User: The target is a DUF1488 domain-containing protein from Methylobacterium.

Target sequence: MPLERYLDGGAHILPADDSLIRFAMTNGQRVIAVEVPVPVLRQQFGGGADLAPLELFARNQAVIEAAASQAYDRTETPNDLLDLGAEDFDTRPASAKL

Starting binder: MSEERIRRLIEAAKELVRDEEGRRLLQALLELMEGGKSEEGERNFGKRLFALEQRVAKYFRENNNKSASELYPILEALREEYARRQ

Predicted complex (target, then binder):
Amino acid sequence: MPLERYLDGGAHILPADDSLIRFAMTNGQRVIAVEVPVPVLRQQFGGGADLAPLELFARNQAVIEAAASQAYDRTETPNDLLDLGAEDFDTRPASAKL
Amino acid sequence: MSEERIRRLIEAAKELVRDEEGRRLLQALLELMEGGKSEEGERNFGKRLFALEQRVAKYFRENNNKSASELYPILEALREEYARRQ
Repeated sequence: MPLERYLDGGAHILPADDSLIRFAMTNGQRVIAVEVPVPVLRQQFGGGADLAPLELFARNQAVIEAAASQAYDRTETPNDLLDLGAEDFDTRPASAKL
Repeated sequence: MSEERIRRLIEAAKELVRDEEGRRLLQALLELMEGGKSEEGERNFGKRLFALEQRVAKYFRENNNKSASELYPILEALREEYARRQ
């Protein structure tokens, strides 16, 4: 089951680590938390240091969600927590896109 | 068991978290743990856990102090506990 947007899955910055954003998506049955480092987003999408991390996320939400869905299809998500890294954005799958 | 550990974390946090909002969050964390034992609670656990994560993040940003930071380890323990039950 691919990950889809979860309407109540809005992003927040982790309390102990302001370099990590957590949001959520759903596979229709379960809610999957997705974590992504702010530096990874800045590397992929630009944005100067003065762009708020959550604004950087919001501007690129569809692309980030697509990356999360593809990563979810390729990996196990223990604890219903998916960690995104730079490799999840720079990889072009040889097979079909969903 | 890890459920008893979560209860101990909540009790310890009560000594540091004394404001009304923090106490409501601690109660909600306890209720999430207790509600997760039923079939309906287990089905809704992921939604409720993530909603509490959002509330704790807001609480931390509004109260940027040590007492607010005591809530996050409880959330992570809850996520680990319910993942093991699957």

All structures and changes in binding here are predictions, not measurements.

The first trial is Q54N/F60A/E76P. Binder Gln54 hydrogen-bonds to the backbone of target Asp8 and Gly10, Phe60 rests on target Pro15, and Glu76 forms a salt bridge with target Arg22. Does this variant weaken or strengthen the association?

Model: It is predicted to weaken it greatly, leaving no reliable pose. Proline probably disturbs helix 4 while removing the salt bridge, though any of the edits could contribute.

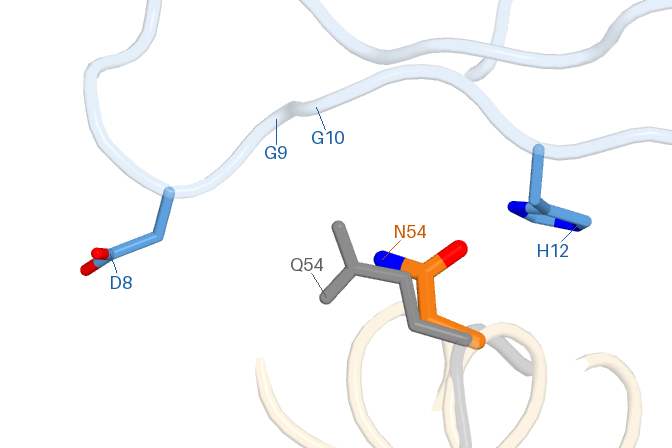
Q54N overlaid on the parent's pose near target Asp8 and Gly10, with the old side chain gray, the new orange and target residues blue. These views use one predicted model apiece and draw its polar contacts as dashes; the discussion ignores those that don't recur across predictions.

User: In which direction does K47R/E53D/Q54M/Y72A push binding? Besides Gln54, it replaces Lys47, against target Val31; Glu53, paired with target Arg22; and Tyr72, touching target Leu14, Pro15 and Arg22.

Model: Sharply downward in the prediction, with no dependable placement. Shortening Glu53 and Tyr72 may loosen the hold on target Arg22.

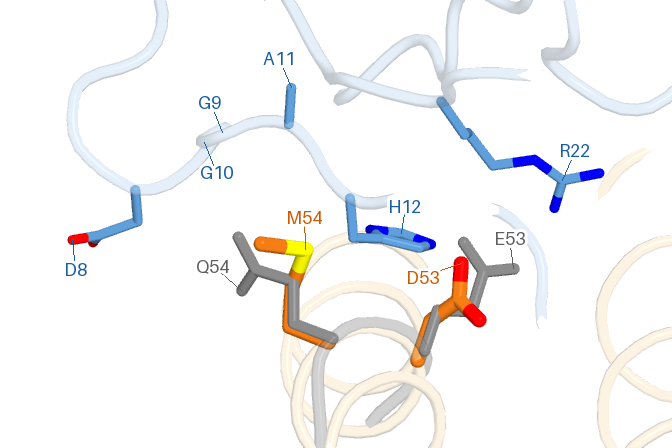
Q54M and E53D overlaid on the parent's pose near target Asp8, Gly10 and Arg22.

User: Would Y72T alone be a step backward? The tyrosine lies against target Leu14 and Pro15 and hydrogen-bonds to Arg22.

Model: Yes, predicted binding worsens greatly and the pose becomes uncertain. Threonine keeps a hydroxyl, but presumably lacks the ring's reach and packing surface.

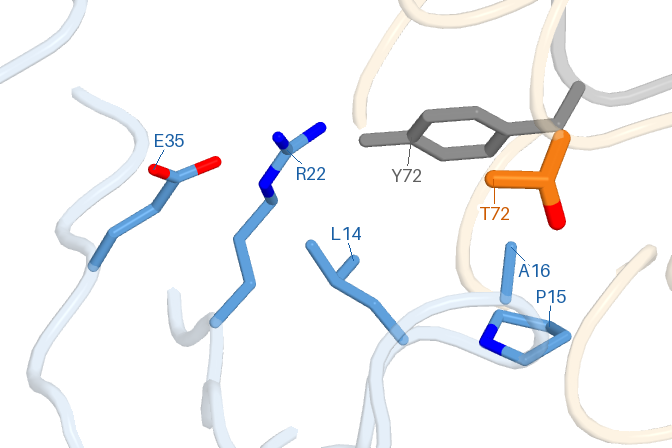
Y72T beside target Leu14, Pro15 and Arg22.

User: E53Y/Q54P/R79H/Q86A revisits Glu53 and Gln54. It also replaces Arg79, which hydrogen-bonds to the backbone of target Asn79 and Asp80, and Gln86, which bonds to target Arg30. Is the association weaker or stronger?

Model: Far weaker, as modelled, with no clear pose. Several polar links are at risk together, and proline may kink helix 3.

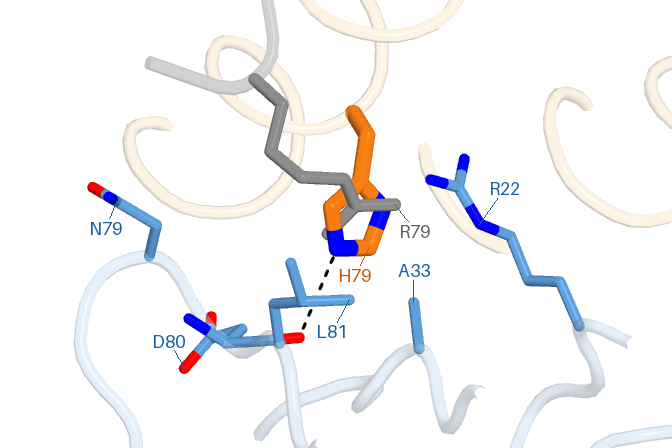
R79H near target Arg22, Asn79 and Asp80.

User: Binder Glu80 only grazes target Asn79. Which way does E80L push binding?

Model: Steeply downward, by prediction, and no convincing complex emerges. So slight a contact does not explain the loss.

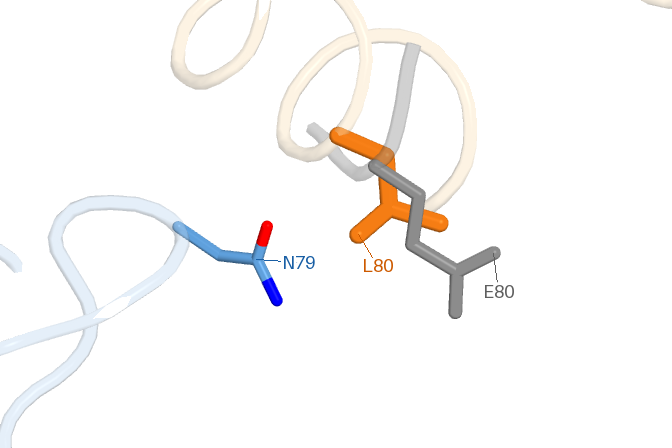
E80L beside target Asn79.

User: Would Q54E/V56A/Y59F be a step backward? Gln54 bonds to the target backbone, Val56 brushes target Pro15, and Tyr59 has no lasting contact.

Model: Yes, computed binding is much worse, without a trustworthy pose. Glutamate cannot donate hydrogen bonds as glutamine does and may repel target Asp8, although its effect is not isolated.

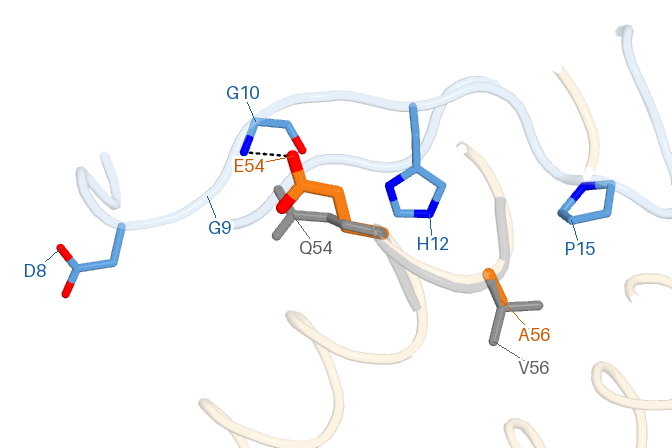
Q54E and V56A near target Asp8, Gly10 and Pro15.

User: In R8E/G36I/F60Y/R61E, binder Arg8 and Gly36 lack stable contacts, Phe60 meets target Pro15, and Arg61 leans on target Ile13. Does this weaken or strengthen the association?

Model: It strengthens the predicted association, and this variant becomes the parent. Tyr60 still covers target Pro15, while Glu61 lets go of Ile13 and the other two remain unengaged. These contacts leave the gain unexplained.

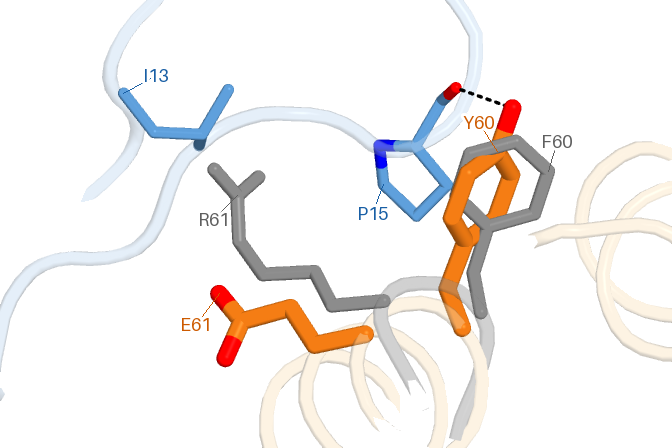
F60Y and R61E near target Ile13 and Pro15.

User: In which direction does E53G/V56F/R79M push binding? It alters the Glu53 salt bridge, Val56's light touch on target Pro15, and Arg79's bonds to the target backbone.

Model: Far downward in the model, with no settled pose. Glycine may destabilize the helix, and methionine's side chain cannot replace arginine's hydrogen bonds.

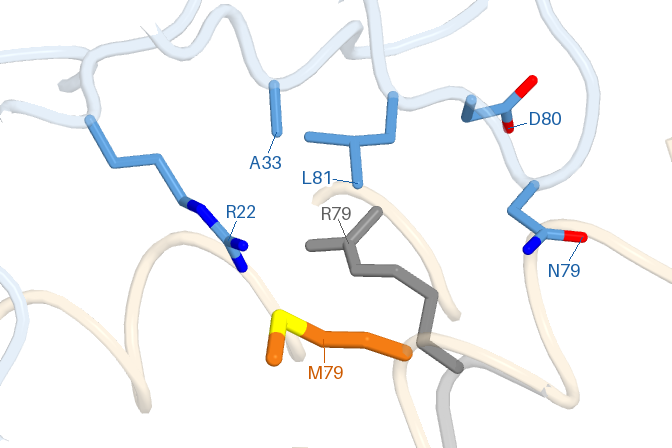
R79M overlaid on the parent's pose near target Arg22, Asn79 and Asp80.

User: Would Y60F/Y72V/R79M/Y82E set the binder back? Tyr60 and Tyr72 share target Pro15, Arg79 holds target Asn79 and Asp80, and Tyr82 skims target Arg30 and Asp80.

Model: Yes, expected binding falls steeply and placement is unreliable. Losing Tyr72 is a plausible cause, given Y72T, though the other edits may add to it.

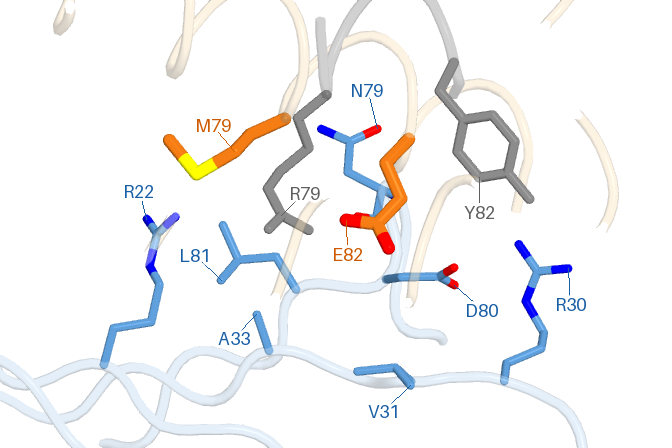
R79M and Y82E overlaid on the parent's pose near target Arg30, Asn79 and Asp80.

User: Binder Ser69 has no consistent target contact. Does S69K weaken or strengthen the association?

Model: It strengthens it in the prediction and is carried forward. Lys69 just reaches target Pro15, so its longer chain may add a little packing.

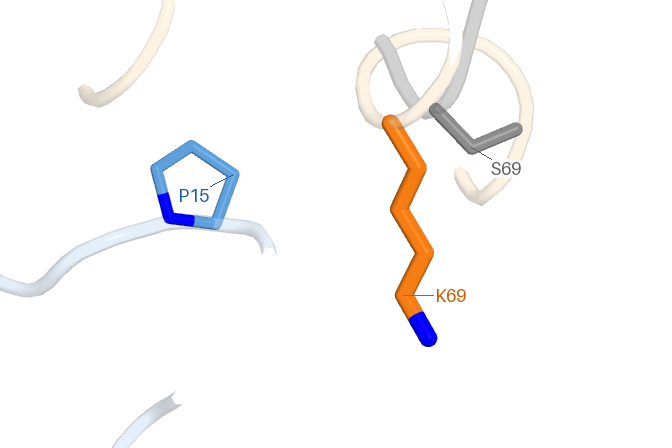
S69K beside target Pro15.

User: Binder Ala12, in helix 1, does not engage the target. Where does A12E push binding?

Model: Nowhere; predicted binding stays about level, and the parent is retained. Glu12 makes no lasting contact either, which probably explains the tolerance.

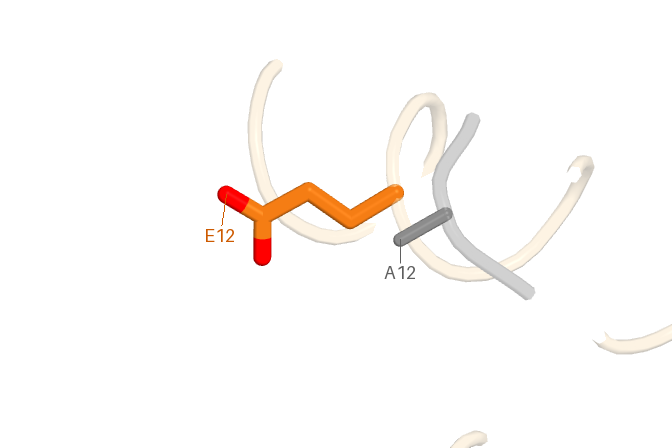
A12E, with no target residue near enough to draw.

User: Would G46P/A57L/A83S be a step backward? Gly46 grazes target Val31, Ala57 sits against target His12 and Pro15, and Ala83 meets target Asn79.

Model: Yes, a large one in the prediction, with no credible pose. Proline could distort helix 3, and leucine could crowd the space alanine fits.

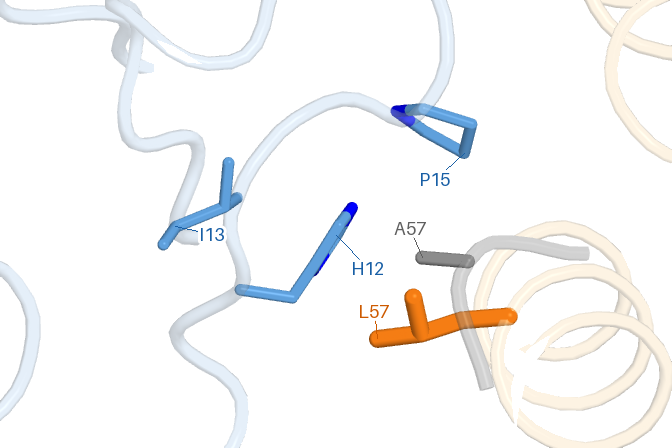
A57L near target His12, Ile13 and Pro15.

User: L30V/K66E/P73E changes binder residues with no regular target contact. Is the association weakened or strengthened?

Model: Strengthened, as computed, making this the parent. The new residues remain unengaged, but Tyr72 gains packing and a hydrogen bond with target His12. Meanwhile, Ala57 loses target Pro15 and Glu76 nears the like-charged target Glu35. A small shift in seating may underlie the gain.

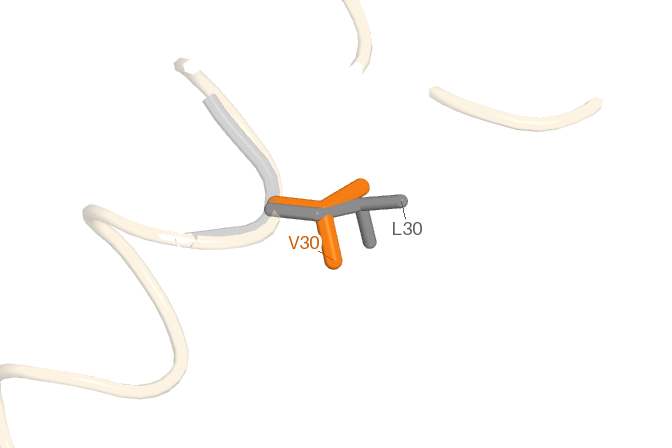
L30V, with no target residue near enough to draw.

User: Which way does K47Y/F50S/A83H push binding? Lys47 brushes target Tyr6 and Val31; Phe50 covers target Gly9, His12, Arg22, Phe23 and Ala24; Ala83 touches target Asn79.

Model: Modelled binding stays roughly put, so the parent stands. Ser50 makes only glancing contacts, but Tyr47 settles against target Tyr6 and Val31. His83 contacts target Asn79 and Asp80, bonding to the former's backbone. These additions may offset the lost ring.

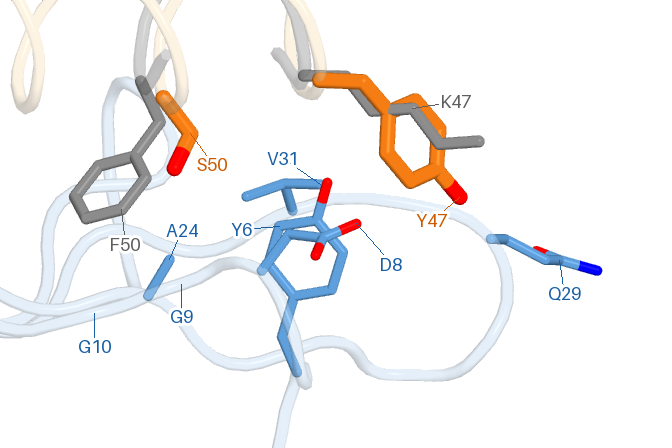
F50S and K47Y near target Tyr6, Gly9, Ala24 and Val31.

User: Would E42R/L78I be a step backward? Neither binder residue steadily touches the target.

Model: No, it is a predicted step forward and becomes the parent. Neither replacement engages the target, yet Ala57 regains target Pro15 and Gln86 hydrogen-bonds to target Asp80. The benefit seems indirect.

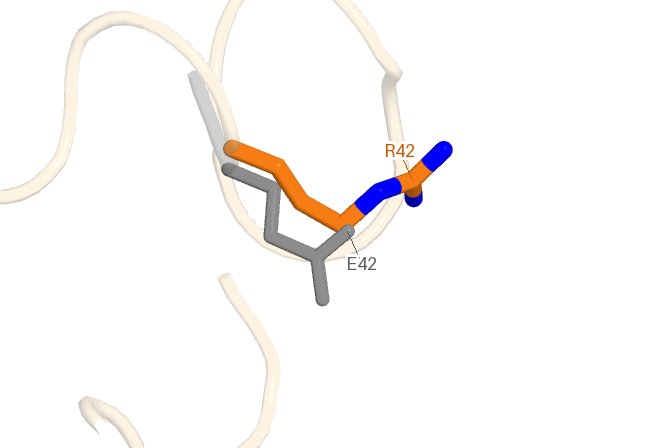
E42R, with no target residue near enough to draw.

User: Does Q54H/Y60F/K69M/R79S weaken or strengthen the association? Gln54 and Arg79 bond to the target backbone, Tyr60 meets target Pro15, and Lys69 now lies along target Pro15 and Ala16.

Model: It greatly weakens the computed association. His54 moves against target His12, Phe60 keeps Pro15, Met69 keeps only Ala16, and Ser79 scarcely reaches Asn79. Binder Tyr72 also loses target His12 and Arg22. The missing backbone bonds probably matter, despite new hydrogen bonds elsewhere.

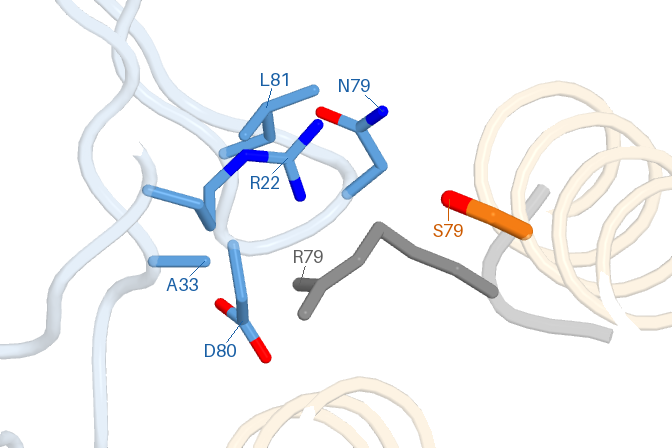
R79S near target Arg22, Asn79 and Asp80.

User: In which direction does A57V/E61L/Y72A/R79N push binding? Ala57 and Tyr72 both meet target His12 and Pro15, Glu61 skims target Ile13, and Arg79 grips target Asn79 through Leu81.

Model: Strongly downward, by prediction. Val57 preserves its contacts and Leu61 has none, but Ala72 retains only target Pro15, and the binder's new Asn79 loses the backbone bonds. Shortening positions 72 and 79 is the likeliest cause.

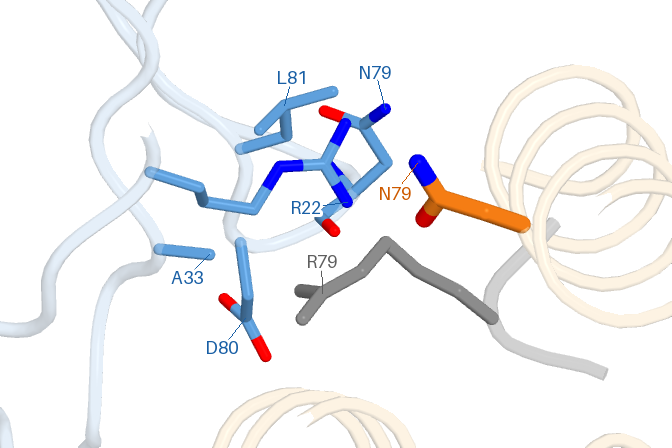
R79N near target Asn79, Asp80 and Leu81.

User: Would K47Y/A57L be a step backward? Lys47 lightly touches target Tyr6 and Val31, while Ala57 nestles against target His12 and Pro15.

Model: Yes, predicted binding worsens greatly, with no reliable pose. K47Y appeared in a neutral variant, whereas both A57L variants fare badly, suggesting crowding by leucine without proving it.

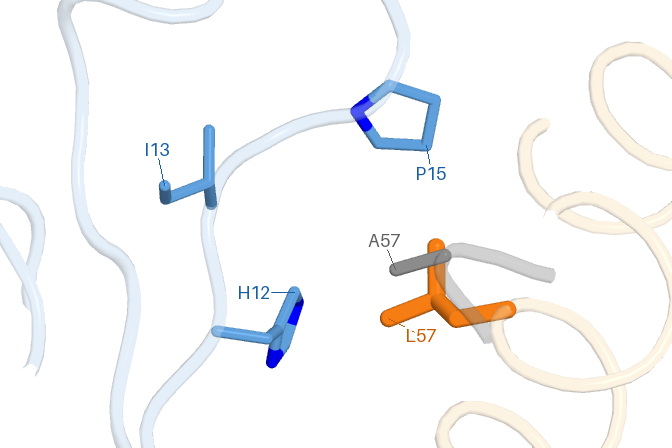
A57L beside target His12, Ile13 and Pro15.

User: Which design is best overall?

Model: The one combining R8E/G36I/F60Y/R61E, S69K, L30V/K66E/P73E and E42R/L78I. It is predicted to bind far better than the start, with a confidently modelled interface.

Final binder: MSEERIRELIEAAKELVRDEEGRRLLQALVELMEGIKSEEGRRNFGKRLFALEQRVAKYYEENNNESAKELYEILEAIREEYARRQ

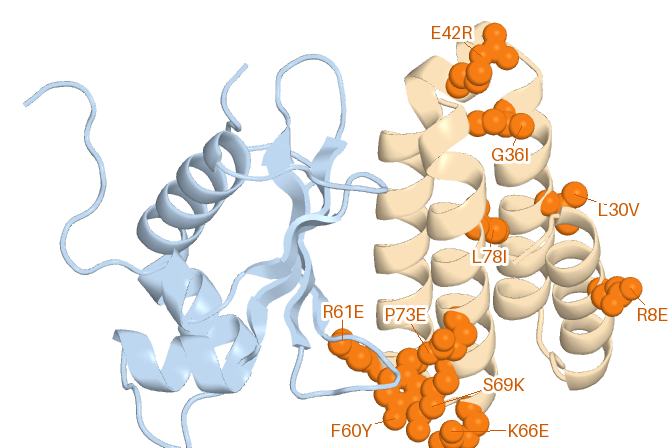
The final complex, with the target pale blue, the binder pale orange and side chains differing from the start as orange spheres.

User: What does this target want from a binder?

Model: The predictions favor helices 3 and 4 packing around target His12 and Pro15, with tyrosine at binder position 72, an aromatic ring at 60, a small residue at 57 and lysine at 69. Binder Phe50 covers the neighboring strand surface, though added packing at 47 and 83 may compensate for its loss.

They also favor polar side chains with enough reach: Glu53 and Glu76 for target Arg22, Gln54 for the backbone of target Asp8 and Gly10, Arg79 for that of target Asn79 and Asp80, and Gln86 beside target Arg30 and Asp80. Most of these preferences are inferred from contacts and combined edits.

Single edits argue against shrinking Tyr72 or replacing binder Glu80 with leucine. Combined edits caution against new prolines in the contacting helices, leucine at 57 and removing the polar anchors. The predicted gains come from preserving this core while changing its edges and positions outside the interface.